The starting design was a 64-residue helical minibinder that laid its first helix along the helices of its target, the Cyclin-D1-binding protein 1-like C-terminal domain-containing protein from Pentapetalae. Its contacts were mostly hydrophobic, with lysines reaching acidic patches on the target. All structures and binding outcomes here were computational predictions, not experimental measurements.

Target sequence: MKVAQSAIGVVSETVVVIKELTRAITGLLKQEKPEDSSNFVDTLEKLLKLCQEIGVQIDELGACLYPPQEFPAMKAALEKICSAIVRVQTEIESLTSSSEAVFQACNDLESSLKQMEATLGCCSAGDIEFIMQNVALSC

Starting binder, the first parent sequence: NEEEEMSEEEIAEQMKKIMEEAEEAKKQLASLAKVIRVRKEIAAEDEDDEELEEALKKLEELGQ

Co-folded model of the target and the binder:
Amino acid sequence: MKVAQSAIGVVSETVVVIKELTRAITGLLKQEKPEDSSNFVDTLEKLLKLCQEIGVQIDELGACLYPPQEFPAMKAALEKICSAIVRVQTEIESLTSSSEAVFQACNDLESSLKQMEATLGCCSAGDIEFIMQNVALSC
Amino acid sequence: NEEEEMSEEEIAEQMKKIMEEAEEAKKQLASLAKVIRVRKEIAAEDEDDEELEEALKKLEELGQ
């Protein structure tokens, strides 16, 4: 199985998470409740920063896929995305108990992250170089 | 071998497309960041309605 195909899946599911979080945050902002505002807005800002961190990490992941591939950097990006979505789930639970779309998107992304991490494990530096050499030169 | 050729080209095209979608999503997130900053200032200060209305008007101008 190809590392690049797994990475497409990770980036695709990450975009879904960003979109669902943007929708959820926008909906929560429309519920203007000034008396809740210090904790409420602080948590929204945390969610926003986590979402921006995820965006940075998929940029890093995309850059690592081009030769020469840097598998430790890919693995680090996956771990950071995974850590960020765990925090996202915690933070959004503190704001609302009805963010099923966000949780579903985070679960789907977690599955894609695990699949890519398994692919990187099976395709440690030697395996990936072998596959890329044979596939790329078939032209 | 030729089957792997198509896979590589398709992978590159799909990655480019999805990274472009990611950029659009991040732009929307940046716009949301501006709204949250305004909301944070209003909530912290309990400002008068004029300040709130100015912030909302600026957001509408950006949305056009």
């Amino acid at each position: 199985m190809k590392v690049a195909q797994s990475a497409i899946g990770v980036v695709s599911e990450t975009v879904v998470v960003i979109k669902e979080l943007t929708r959820a945050i926008t909906g929560l902002l429309k519920q203007e409740k000034p008396e809740d505002s210090s904790n409420f807005v602080d948590t929204l800002e945390k969610l926003l920063k986590l979402c921006q961190e995820i965006g940075v990490q998929i940029d890093e992941l995309g850059a690592c896929l081009y030769p020469p591939q840097e598998f430790p950097a890919m693995k680090a990006a996956l771990e950071k995305i995974c850590s960020a979505i765990v925090r996202v789930q915690t933070e959004i639970e503190s704001l609302t108990s009805s963010s099923e779309a966000v949780f579903q998107a985070c679960n789907d992304l977690e599955s894609s992250l695990k699949q890519m991490e398994a692919t990187l494990g099976c395709c440690s530096a030697g395996d990936i170089e072998f596959i890329m050499q044979n596939v790329a030169l078939s032209c | 071998n030729e089957e792997e050729e198509m896979s590589e080209e398709e992978i590159a095209e799909q990655m480019k497309k999805i990274m472009e979608e990611a950029e659009e999503a991040k732009k929307q997130l940046a716009s949301l960041a501006k709204v949250i900053r305004v909301r944070k200032e209003i909530a912290a200060e309990d400002e008068d309605d004029e300040e709130l209305e100015e912030a909302l008007k600026k957001l509408e101008e950006l949305g056009q």

Design 1 made the binder substitutions A22G+K40P+A43E. K40 had touched target V41 and formed salt bridges with D42 and E45; A22 had grazed target V15 and I58, and A43 target S37. The set was predicted to be deleterious. Neither P40 nor E43 held a contact, and proline probably disturbed the helix besides removing the bridges.

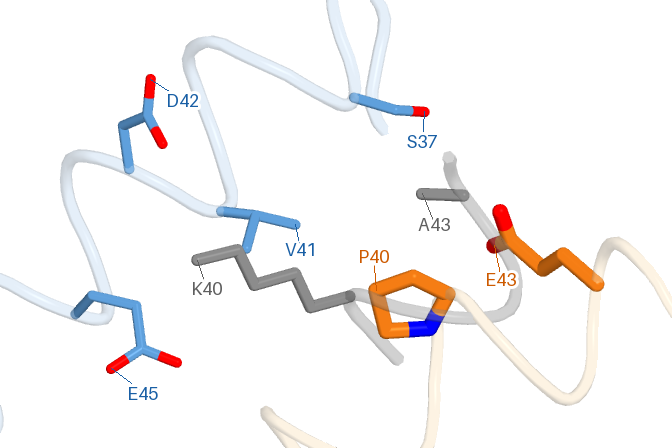
K40P and A43E are shown with target S37, V41, D42 and E45 (old side chains gray, new orange, target blue). Only one of the repeated predictions is pictured each time, with dashes for its possible hydrogen bonds; only those that persist from model to model count as bonds in the text.

Design 2 carried E4S+E5K+E8K+K26R. Only K26 had engaged the target, lying against G55 and pairing with D59. The changes were predicted to be deleterious, and the binder could not be placed reliably. Arginine may have fitted poorly, or the N-terminal charge shift may have mattered.

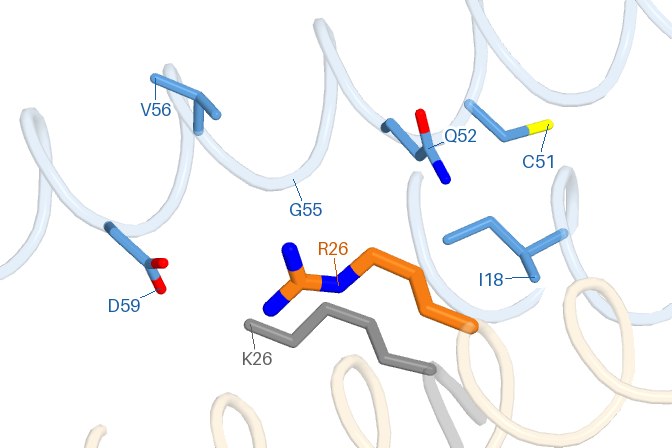
K26R is shown with target Q52, G55 and D59.

Design 3, K40R+D49Q, changed the lysine bridging target D42 and E45 and a non-contacting residue in the second helix. It was predicted to be neutral and was not kept. R40 retained both bridges, suggesting that either positive side chain suited this patch.

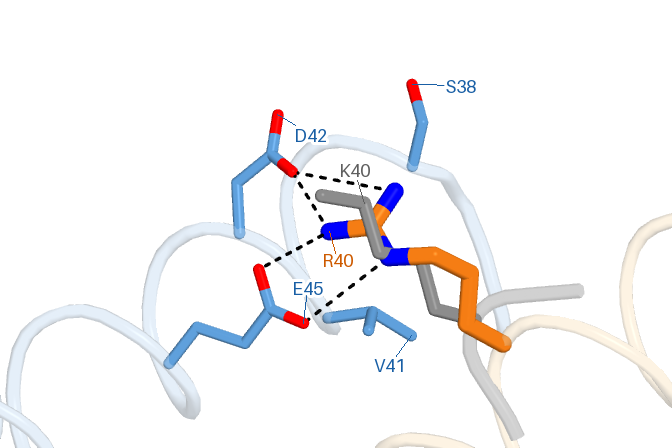
K40R is shown with target V41, D42 and E45.

Design 4 was E8F+I11L+A33M+R39N. E8 had no steady partner, I11 had touched target A4, Q5 and I8, A33 had met target L48, and R39 had hydrogen-bonded to the backbone of target L29. The predicted effect was deleterious. Although F8 reached target P67 and M33 added target K49, the shorter N39 lost the hydrogen bond, a plausible cost.

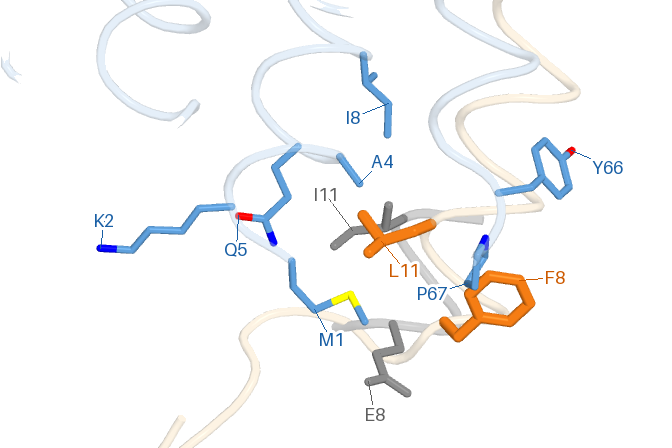
I11L and E8F are shown with target M1, Q5, I8 and P67.

Design 5 combined K16R+K40R+A43L. K16 had been free of the target, K40 had bridged its acidic patch, and A43 had brushed its S37. This was predicted to be beneficial and became the parent sequence. R40 kept the bridges, while L43 settled against target S37 and S38. Leucine's longer reach was a likely contributor, though it was not tested alone.

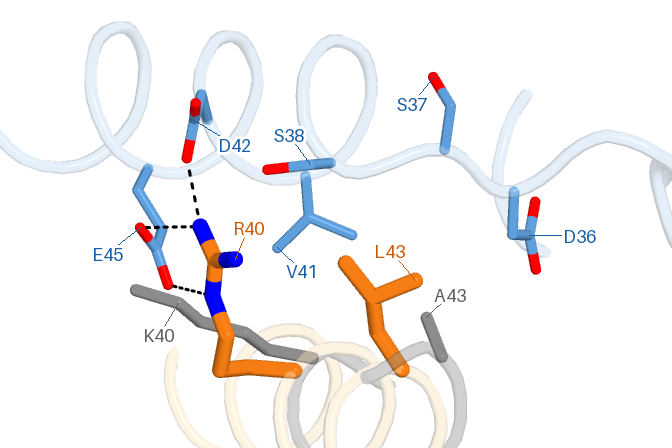
K40R and A43L are shown with target S37, S38, D42 and E45.

Design 6 introduced E21D+L32H, where E21 had skimmed target V15 and L32 had rested on target T22 and I25. The pair was predicted to be deleterious. H32 added contacts, including a hydrogen bond to target T26, but these may not have repaid the cost of burying a polar ring.

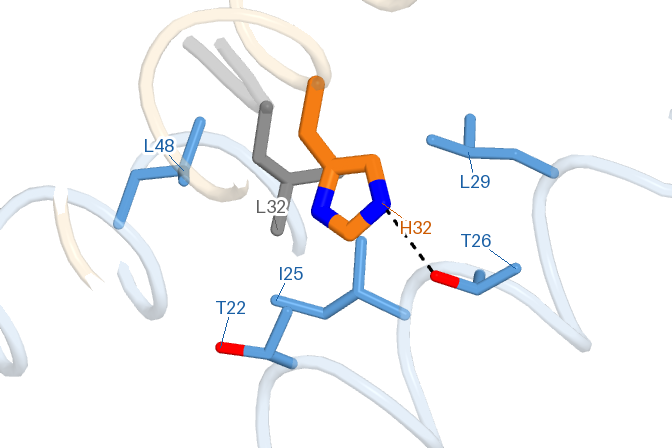
L32H is shown with target T22, I25, T26 and L29.

Design 7, E4R+I11M, altered a free loop residue and the isoleucine against target A4 and Q5. The prediction was neutral, so the parent sequence stayed. M11 touched target Q5 and I8, apparently an even hydrophobic trade.

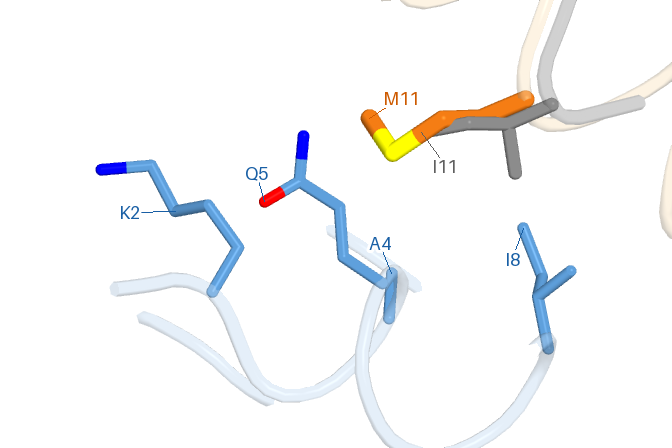
I11M is shown with target A4, Q5 and I8.

In design 8, A25L+R39V replaced the alanine on target I18 and the arginine bonded to the backbone of target L29. It was predicted to be deleterious. L25 added target V15 and K19, but V39 lost the hydrogen bond and scarcely reached the target. As in design 4, shortening R39 was a possible cause.

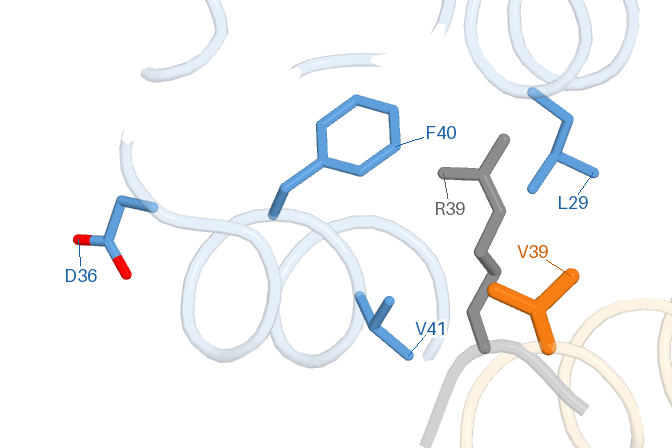
R39V is shown with target L29 and V41.

Design 9, E3L+R16K, changed two residues without lasting target contacts. It was predicted to be neutral and was set aside. Neither replacement engaged the target, and the reversal at position 16 suggested that K16R had contributed little to design 5.

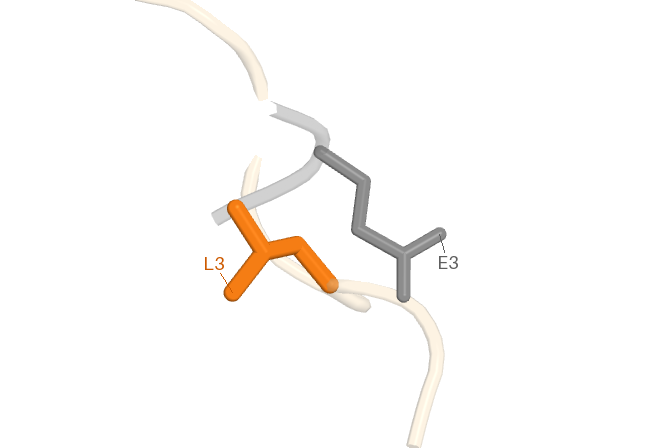
E3L is shown with the old binder laid onto the new pose and no target residue nearby.

Design 10 carried E3L+E4D+I18K+Q28L. The loop glutamates had no steady partners, binder I18 had touched target V11 and S12, and Q28 had grazed target T22. Predicted to be beneficial, it became the parent sequence. K18 kept both partners, presumably through its aliphatic stem, and L28 lightly met target K19 and T22. Binder L29 regained target Q52, but these small shifts did not clearly explain the gain.

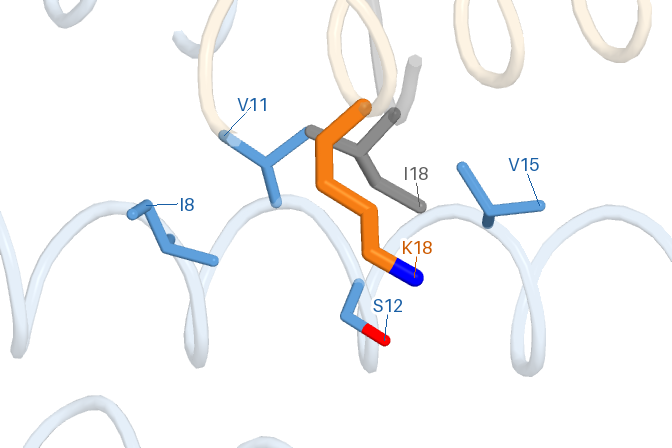
I18K is shown with target I8, V11, S12 and V15.

Design 11 was M19A+L29Y+R40Y. M19 had contacted target V11 and I58, binder L29 had sat among target I18, L48, C51 and Q52, and R40 had bridged target D42 and E45. The combination was predicted to be strongly deleterious. No dependable binding pose emerged; lost hydrophobic bulk, crowding by Y29 and lost charge pairing could each have contributed.

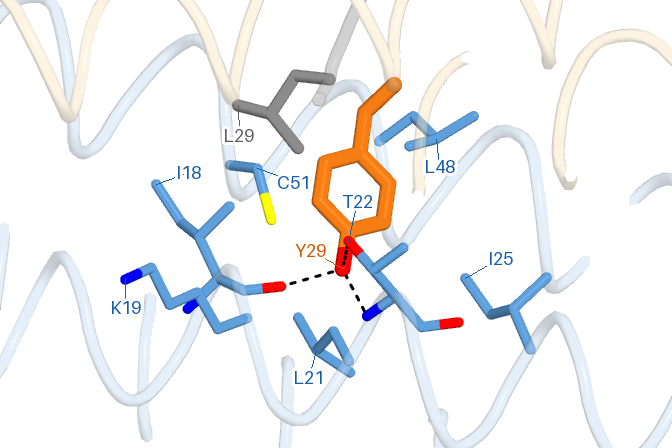
L29Y is shown with target I18, I25, L48 and C51.

Design 12, L56I+K57R, changed second-helix residues that had no stable hold on the target. It was predicted to be neutral and was not retained. Both conservative replacements likewise stayed out of contact.

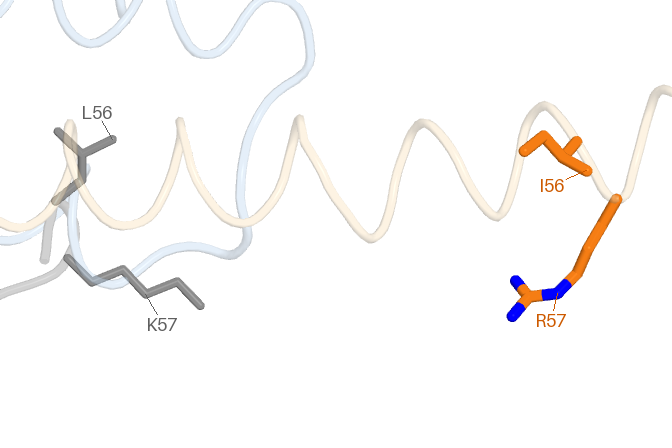
L56I and K57R are shown with the old binder overlaid on the new pose and no target residue nearby.

Design 13 combined K18Y+E23K+K26T+L32V. K18 had touched target V11 and S12, and L32 target T22 and I25; E23 had lain near the like-charged target D59, which K26 bridged. The predicted outcome was strongly deleterious, with the binder's placement uncertain. Any relief of repulsion by E23K was perhaps outweighed by removing the K26 bridge or shortening L32.

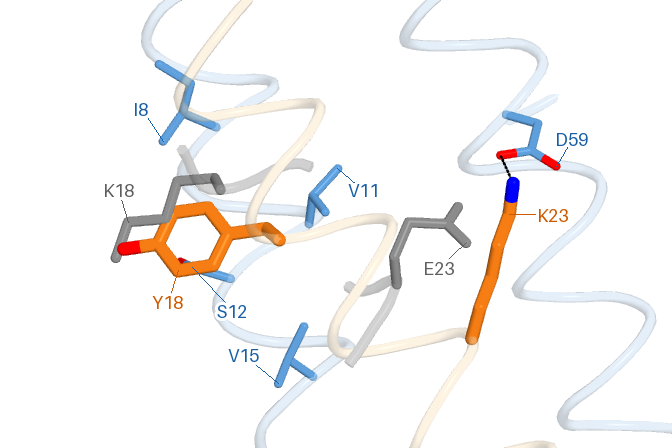
K18Y and E23K are shown with target V11, S12 and D59.

In design 14, K18L+L29W replaced the lysine on target V11 and S12 and the leucine among target I18, L48, C51 and Q52. This was predicted to be deleterious. W29 reached target L21, T22 and I25 and hydrogen-bonded to the L48 backbone, but left I18 and Q52. Binder L18 traded target V11 for I8. As with tyrosine, a large ring at position 29 may have fitted less well than leucine.

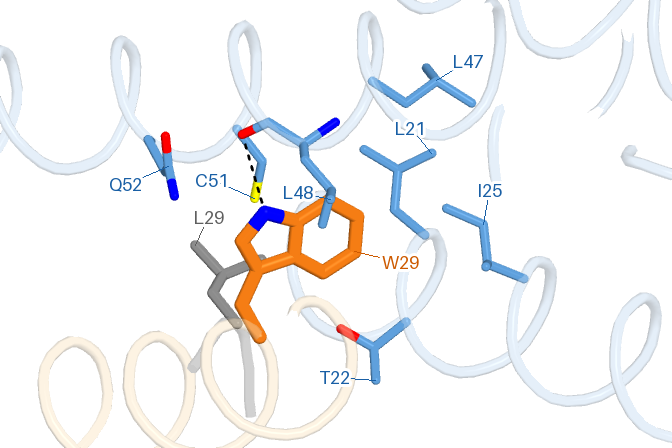
L29W is shown with target L21, T22, I25, L48 and C51.

Design 15 was E21Y+D49E+L59I. Of these residues, only E21 had reached the target, brushing V15. The set was predicted to be neutral, leaving the parent sequence unchanged. Y21 also just brushed that valine, so its ring apparently found little to cover.

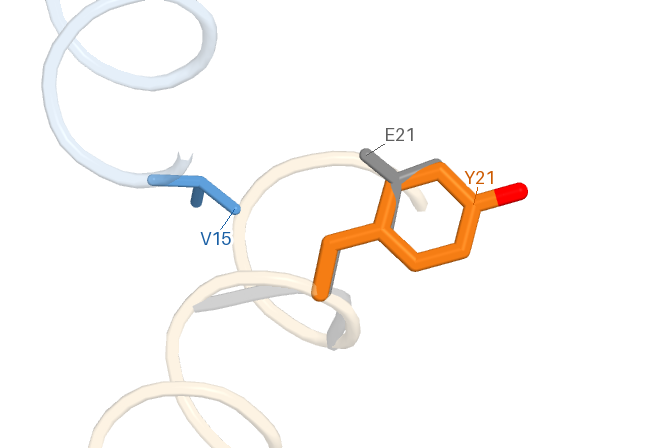
E21Y is shown with target V15.

Design 16, D4E+E45G, changed two loop residues with no steady target partners. It was predicted to be strongly beneficial and became the parent sequence. Neither new residue engaged the target, but binder L59 now met target T22. Glycine may have let the connecting loop bring the second helix closer, though the contacts alone did not explain so large a gain.

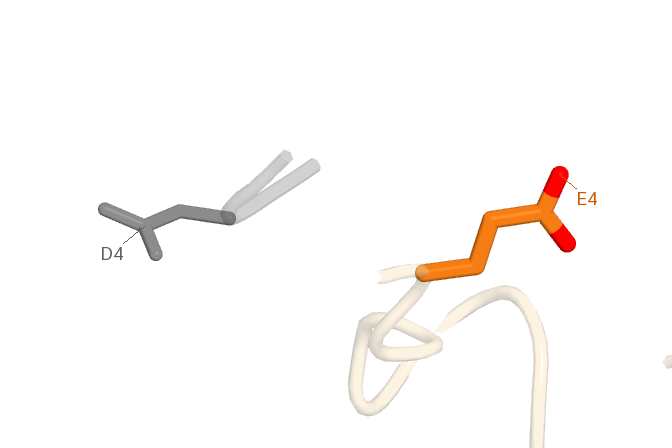
D4E is shown with the old binder superposed on the new pose and no target residue nearby.

Design 17 introduced E21S+L32A, where E21 had grazed target V15 and L32 had leaned on target I25. The pair was predicted to be strongly deleterious. S21 contacted target V15, but A32 lost target I25 and only skimmed T22, probably leaving a gap in the hydrophobic interface.

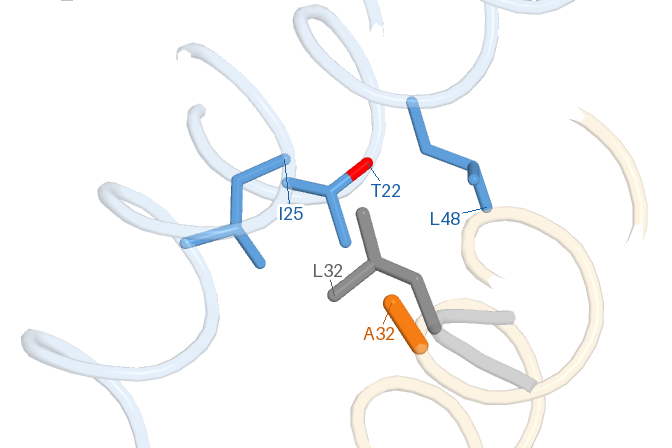
L32A is shown with target T22, I25 and L48.

The best overall was design 16, carrying E3L+K16R+I18K+Q28L+K40R+A43L+E45G, together predicted to be strongly beneficial relative to the start.

Final sequence: NELEEMSEEEIAEQMRKKMEEAEEAKKLLASLAKVIRVRREILAGDEDDEELEEALKKLEELGQ

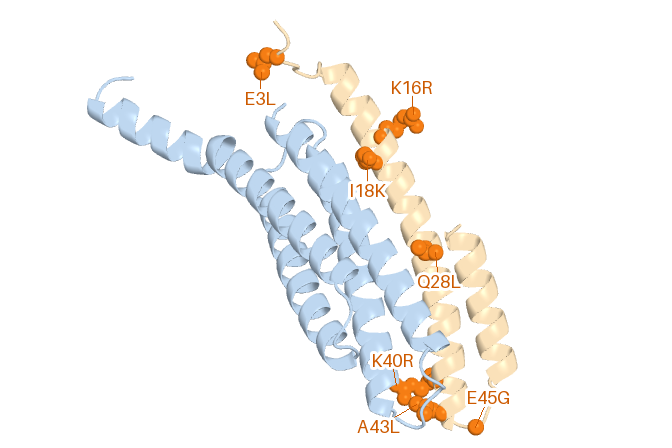
The final complex is shown with the target pale blue, the binder pale orange and side chains that differ from the start as orange spheres.

The predictions favored a binder with an aliphatic stripe along its first helix. At its center, L29 sat against target I18, L48 and C51, L32 against target I25, and I36 against target L44 and L48. Binder I11, M15 and M19 extended the stripe at one end and L43 at the other. Positive side chains suited the acidic patches: K26 for target D59, and lysine or arginine at 40 for target D42 and E45. The best design also kept the long R39 against target L29 and V41, had glycine at loop position 45, and rested second-helix L56, L59 and E60 on the target, with E60 bridging target K30.

The predictions disfavored aromatic rings at binder position 29, smaller or polar residues at 32, shortening R39, replacing K26 and removing the charge at 40, although each was seen only alongside other substitutions. Extra contacts alone did not reliably signal better predicted binding.